# Substitutions in a nanobody against phosphoglycolate phosphatase

The starting design is a nanobody that sits along the C-terminal helix and tail of phosphoglycolate phosphatase from Actinomycetes. Nothing here was measured in a laboratory: structures and effects alike are computed predictions.

Target: MKPPTCLLLDLDGTLVDSAPGVTASAAEALRTVGAPVPDAPTLRGFVGPPMYDTFRHVVGLDEPAARAALAAYRAAYARGGASAATLYDGIPELLDTLVARGLPMGIATSKVQDQAELMARRFGLDSRLRTVCGVSDEAGRTTKRLVIRECVARLRAGGTDVRRPLMVGDRAYDIESAAAEGIPAVHVRWGYGGPAESAGAVACVAEPAELAQLVDLLHHTETAETEDEHA

Starting binder: EVQLVESGGGLVQPGRSLTLSCAASGFTYGNYFAGWYRQAPGKQRELVAAILGSVTLEIDSVRGRFTISRDNAKNSIYLQMNSLRPEDTALYYCARSPYSPNFRRYKSYWGQGTQVTVSS

Predicted complex (target, then binder):
Amino acid sequence: MKPPTCLLLDLDGTLVDSAPGVTASAAEALRTVGAPVPDAPTLRGFVGPPMYDTFRHVVGLDEPAARAALAAYRAAYARGGASAATLYDGIPELLDTLVARGLPMGIATSKVQDQAELMARRFGLDSRLRTVCGVSDEAGRTTKRLVIRECVARLRAGGTDVRRPLMVGDRAYDIESAAAEGIPAVHVRWGYGGPAESAGAVACVAEPAELAQLVDLLHHTETAETEDEHA
Amino acid sequence: EVQLVESGGGLVQPGRSLTLSCAASGFTYGNYFAGWYRQAPGKQRELVAAILGSVTLEIDSVRGRFTISRDNAKNSIYLQMNSLRPEDTALYYCARSPYSPNFRRYKSYWGQGTQVTVSS
């Protein structure tokens, strides 16, 4: 495997621990539409994939109810849910390290575009990243696959080498969506996904420092393959 | 002086297992890159598996069948090779180099290789 030319980073569960605000807002949304609110472990599984799909396919709401729940979710999240988020330990150091290595990065998230931008700005992530790409109903960008495709397009338009993107995320949805675009993915174990969700990933990392080590490992292996050197 | 010695190669039937070992002497570095490479006749040398810190990588054609590991107390790295196939036939080399997080490149040390032959 060759070193990546750019990284695509998930936001929730990868850079930011957003579960308290996301789960509280989802619970309020379900109450608003008269649906049962599941237990805390079930709600934690809602973090990452698009919330509409979760309401439709995990909760089982019909299309009008899922639309109403989504609207209620987004309103609750905007009112206060987003303020409960924190960065994972080691993320600022990781991003600084990758910037120093000259590795361009963008966010590819199922979070709504304006909320993703606000969160990136709140945590100073936008100064280390080339772009922040989220979901946009207006743009017809409603799946992680479409978000990834747009993120790559924005990076390319900004002059980034996008020949070998690498997706980094905590959920199977990230890995599967990247694979659908022909992009390899790394599973991070510090987020919300379980160990089985690493299926199809090219590597797993248990903490942010290990992602930097993986990038270094890939560079070392490429260099060793191109040099005919024996001690 | 640093020396790397591979062992564990041999002739095996398809579907069998081998464990390759690479013992280092004179190597005093703390954290290091280590890897297994192979070269089949008429082919370029290719990476098989690598380790840095706690992070491991195996190439696609061996993922799920081969596992790299390290024992720092014995100053050794290993390659566990399961479900061997005729296309795994090659001369297997280990390589090690010091590692620095600032991308500083250090000279890699290579072993002489151990032959693995999987008969069809």

Residues are numbered sequentially along each chain. The binder's CDR2 covers the early part of the helix, with Ala50, Leu52 and Leu57 gathered around target Leu217. Phe33 of CDR1 rests on target His220, CDR3 reaches target Asp216 and Arg101, and framework residues follow the helix into the tail. Each variant is compared with the baseline, the best design up to that point.

1. Ser54 to Tyr in CDR2 is paired with Ser97 to Ala in CDR3. Ser54 hydrogen-bonds to target Glu210, and Ser97 grazes target His220. The variant is a better predicted binder and becomes the baseline. Tyr54 only brushes Glu210, and Ala97 stays marginal. Binder Leu57 gains target Leu218, Phe33 trades target Thr221 for Asp216, and Leu52 leaves Asp216. This repacking may explain the gain, but neither substitution can be credited alone.

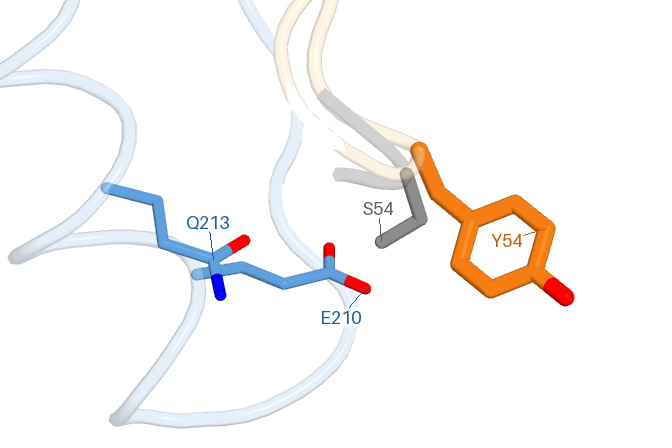
Ser54 to Tyr near target Glu210 and Gln213, with the old side chain gray, the new one orange and target residues blue. Throughout, dashed lines are the polar contacts of just the one model drawn; the description keeps to bonds found in a majority of the models.

2. Asn102 to Gly alters a CDR3 residue with no lasting target contact. The result is expected to be a much weaker binder. Gly102 skims target Arg101 and Asp216, while hydrogen bonds from binder Pro101 to Arg101 and from binder Trp110 to target Glu227 disappear. Glycine's flexibility may loosen the loop that positions Pro101.

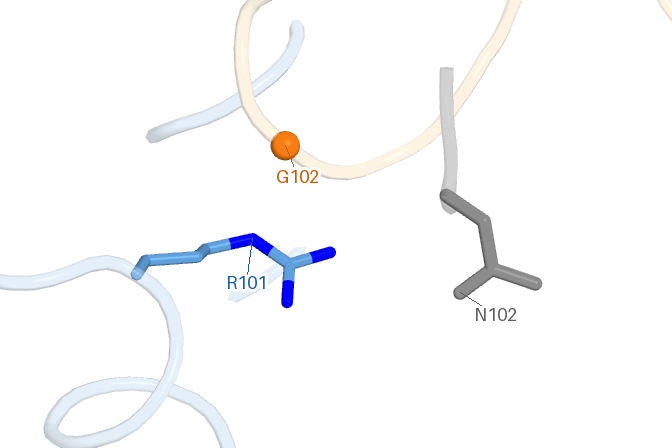
Asn102 to Gly near target Arg101, with the old binder laid onto the new pose.

3. Arg104 to Glu reverses a charge in CDR3, where the arginine has no steady partner on the target. This is predicted to destabilize the complex. Glu104 finds no partner either, but the pose shifts, perhaps because the acidic target segment repels added negative charge.

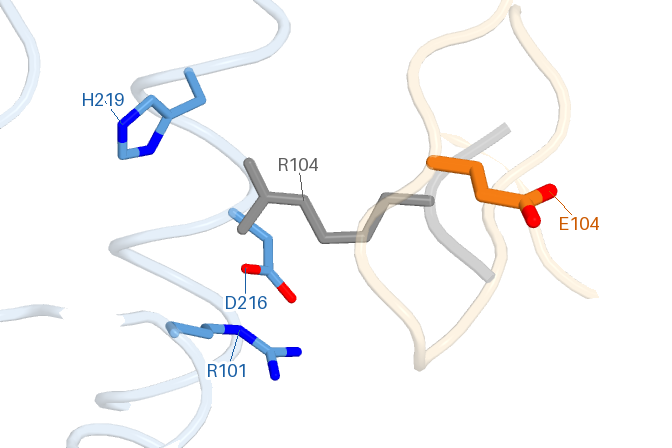
Arg104 to Glu, with target Arg101, Asp216 and His219.

4. Pro101 to Glu replaces the CDR3 residue whose backbone hydrogen-bonds to target Arg101. The variant is a far poorer predicted binder. Despite their opposite charges, Glu101 hardly reaches Arg101, and the backbone bond is lost, as is the contact of binder Leu57 with target Leu218. Proline's rigidity probably holds the loop in a useful shape.

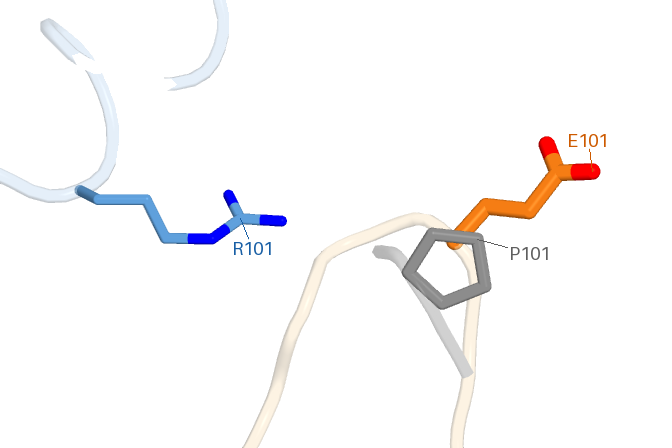
Binder Pro101 to Glu beside target Arg101.

5. Ala50 to Leu and Val55 to Phe enlarge two CDR2 side chains. Ala50 lies against target Leu217, and Val55 against Glu210 and Leu214. Together they are predicted to destabilize the complex severely. No reliable pose emerges, so new contacts cannot be assigned. One or both side chains may be too large for the space against the helix.

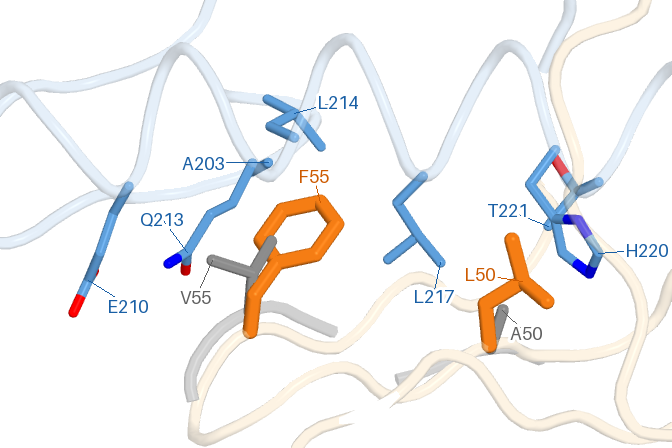
Ala50 to Leu and Val55 to Phe laid onto the baseline pose, near target Glu210, Leu214 and Leu217.

6. Ser108 to Thr adds a methyl group to a CDR3 residue that hydrogen-bonds to target His220 and Glu227. A weaker binder is expected. Thr108 loses these bonds and only grazes target His220 and Ala224, while binder Trp110 also loses its bond to Glu227. The branched side chain may disturb a geometry that suits serine.

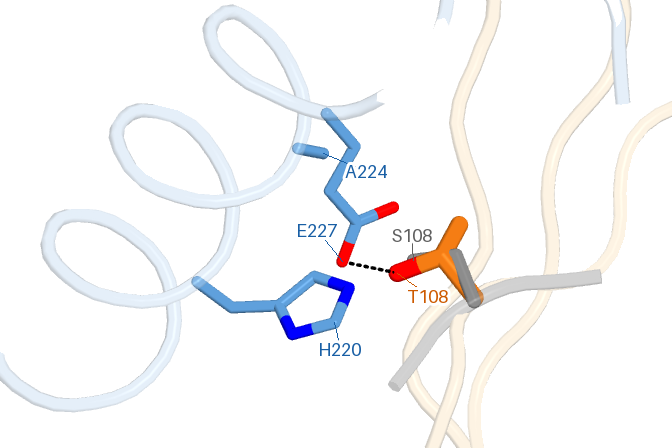
Ser108 to Thr, with target His220, Ala224 and Glu227.

7. Glu58 to Tyr in CDR2 accompanies Phe103 to Tyr in CDR3. Neither old residue holds a steady contact in the baseline, although Phe103 meets target Arg101 and Asp216 in the starting design. The pair is predicted to stabilize the complex, and both are carried forward. Neither tyrosine consistently engages the target, so contacts do not explain the gain. Removing a negative charge may help against this acidic site.

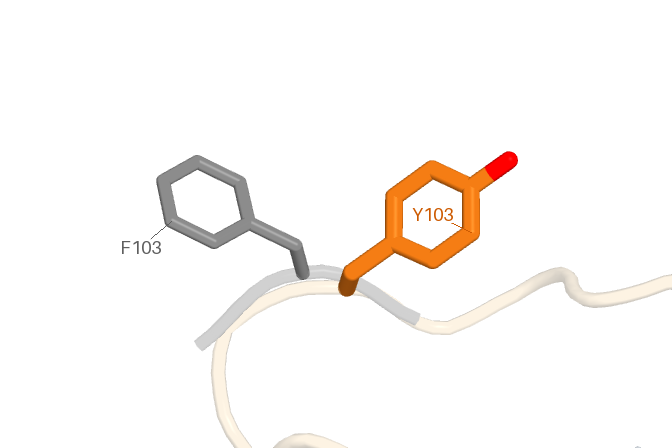
Phe103 to Tyr, with no target residue close enough to be drawn.

8. Phe33 to Tyr adds a hydroxyl to the CDR1 ring, which now lies across target Asp216, Leu217 and His220. This variant is expected to be a stronger binder and becomes the baseline. Tyr33 keeps the same partners, while binder Trp110 gains target Glu229 and Ser108 loses its bond to His220. Tyrosine may better suit this partly polar patch, although it shows no new hydrogen bond.

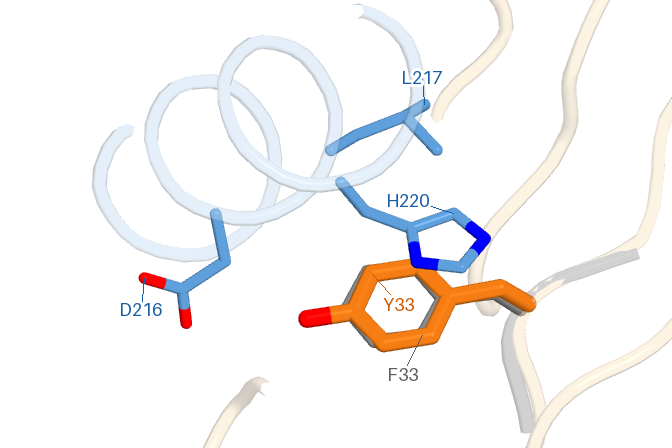
Phe33 to Tyr, with target Asp216, Leu217 and His220.

9. Val55 to Asn and Leu57 to Val change CDR2 where Val55 meets target Glu210 and Leu214, and Leu57 meets Leu217 and Leu218. The outcome is a much poorer predicted binder, which cannot be placed with confidence. A polar amide and a shorter side chain probably cover the target's leucines less well, though their effects are not separated.

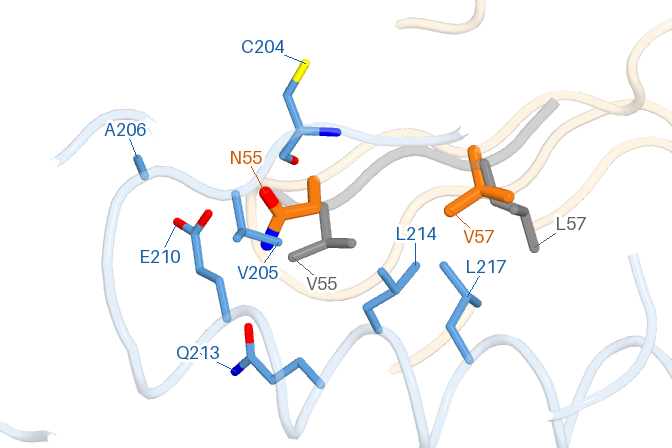
Val55 to Asn and Leu57 to Val laid onto the baseline pose, near target Glu210, Leu214 and Leu217.

10. Tyr33 to Ser is combined with Tyr99 to Asn in CDR3. Tyr33 covers target Asp216, Leu217 and His220, while Tyr99 rests on Asp216 and hydrogen-bonds to it. The substitutions are predicted to destabilize the complex greatly, leaving the pose uncertain. Small polar groups presumably cannot replace the broad surface of one or both rings.

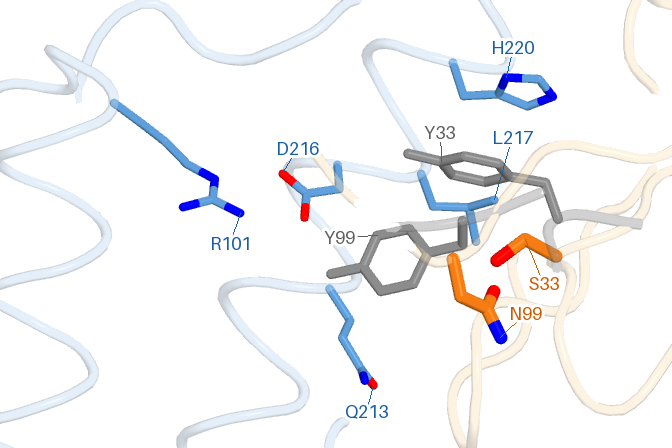
Tyr33 to Ser and Tyr99 to Asn laid onto the baseline pose, near target Asp216, Leu217 and His220.

11. Arg104 to Ile and Ser108 to Arg both fall in CDR3. Arg104 has no steady contact, whereas Ser108 bonds to target Glu227 through backbone and side chain. The variant is expected to be a weaker binder. Yet Arg108 forms a salt bridge with Glu227, hydrogen-bonds to target Thr223 and the His220 backbone, and leans on Ala224. Ile104 stays unengaged, and binder Arg45 loses its bond to the backbone of target Glu225. The new contacts may not repay the lost backbone bonds, or the cost may lie in removing Arg104.

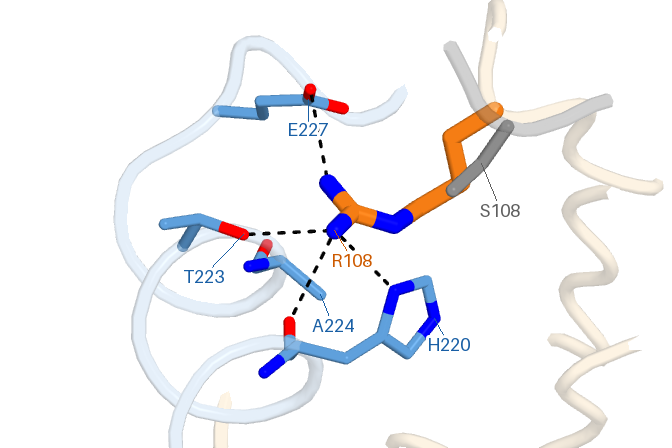
Ser108 to Arg, with target His220, Thr223, Ala224 and Glu227.

12. Leu52 to Phe and Leu57 to Tyr put rings into CDR2. Both leucines touch target Leu217, with Leu52 also reaching Gln213 and Leu57 reaching Leu218. A far weaker binder is expected, and no dependable pose is found. As in variant 5, added bulk may keep CDR2 from seating on the helix.

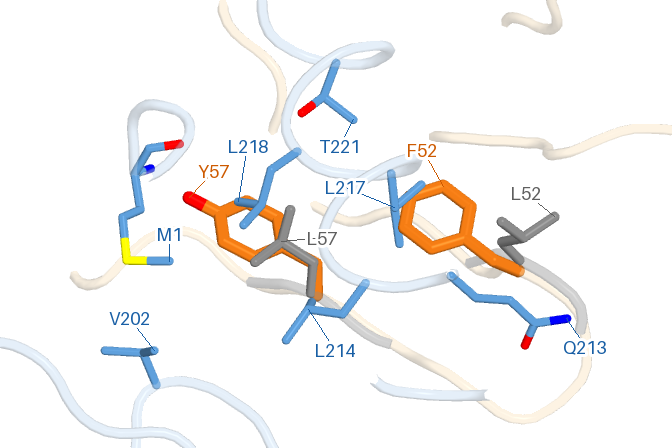
Leu52 to Phe and Leu57 to Tyr laid onto the baseline pose, near target Gln213, Leu217 and Leu218.

13. Tyr106 to Arg replaces a CDR3 residue in glancing contact with target His220 and Glu227. Predicted binding is about unchanged, and the baseline stays. Arg106 makes no steady contact, which suggests a peripheral position.

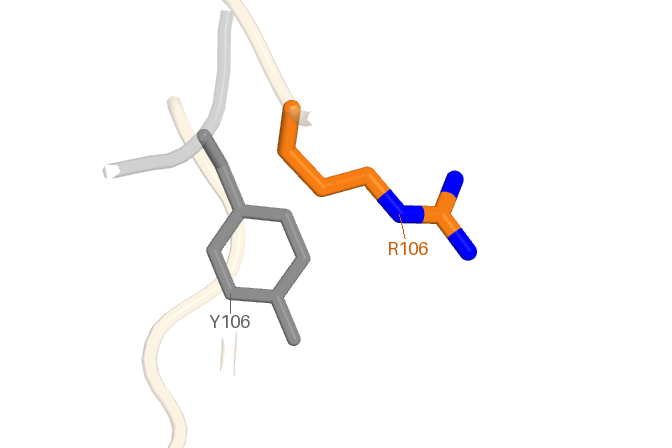
Tyr106 to Arg, with no target residue near enough to be drawn.

14. Tyr33 to Gln and Pro101 to Ile replace the ring over target Asp216, Leu217 and His220 and the residue whose backbone bonds to target Arg101. This is a far poorer predicted binder, with no trustworthy pose. Losing the proline could suffice, judging by variant 4, and losing the aromatic ring may add to the cost.

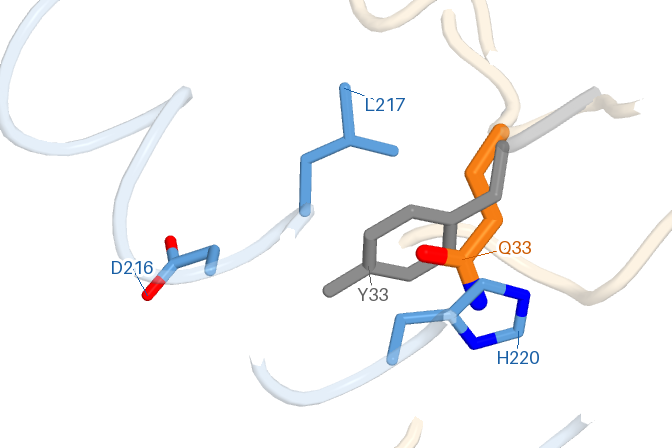
Tyr33 to Gln laid onto the baseline pose, with target Asp216, Leu217 and His220.

The best design overall is variant 8, which carries Tyr33, Tyr54, Tyr58, Ala97 and Tyr103. It is expected to be a much stronger binder than the start, and its interface is modelled with confidence.

Final binder: EVQLVESGGGLVQPGRSLTLSCAASGFTYGNYYAGWYRQAPGKQRELVAAILGYVTLYIDSVRGRFTISRDNAKNSIYLQMNSLRPEDTALYYCARAPYSPNYRRYKSYWGQGTQVTVSS

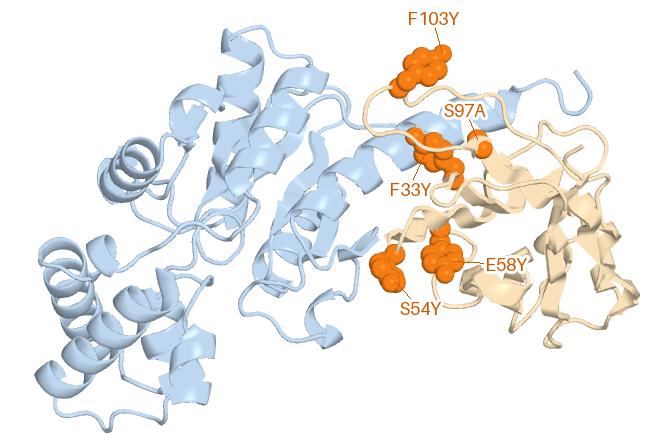
The final complex, with the target pale blue, the binder pale orange and side chains that differ from the start as orange spheres.

The predictions favor a binder that covers target Leu214, Leu217 and Leu218 with closely fitted aliphatic side chains: Ala50, Leu52, Val55 and Leu57. Beside these, they favor tyrosines at binder positions 33 and 99 against target Asp216, with Tyr33 also covering His220. In CDR3, Pro101 and Asn102 appear to support the backbone bond to target Arg101, and the small Ser108 bonds to target Glu227. Framework Tyr37, Arg45, Leu47 and Trp110 hold the helix end and tail in the model, though no variant tests them. The changes to avoid are enlarging the aliphatic cluster, making it smaller and more polar, stripping the rings from positions 33 and 99, replacing Pro101 or Ser108, and putting glycine at 102 or a negative charge at 104.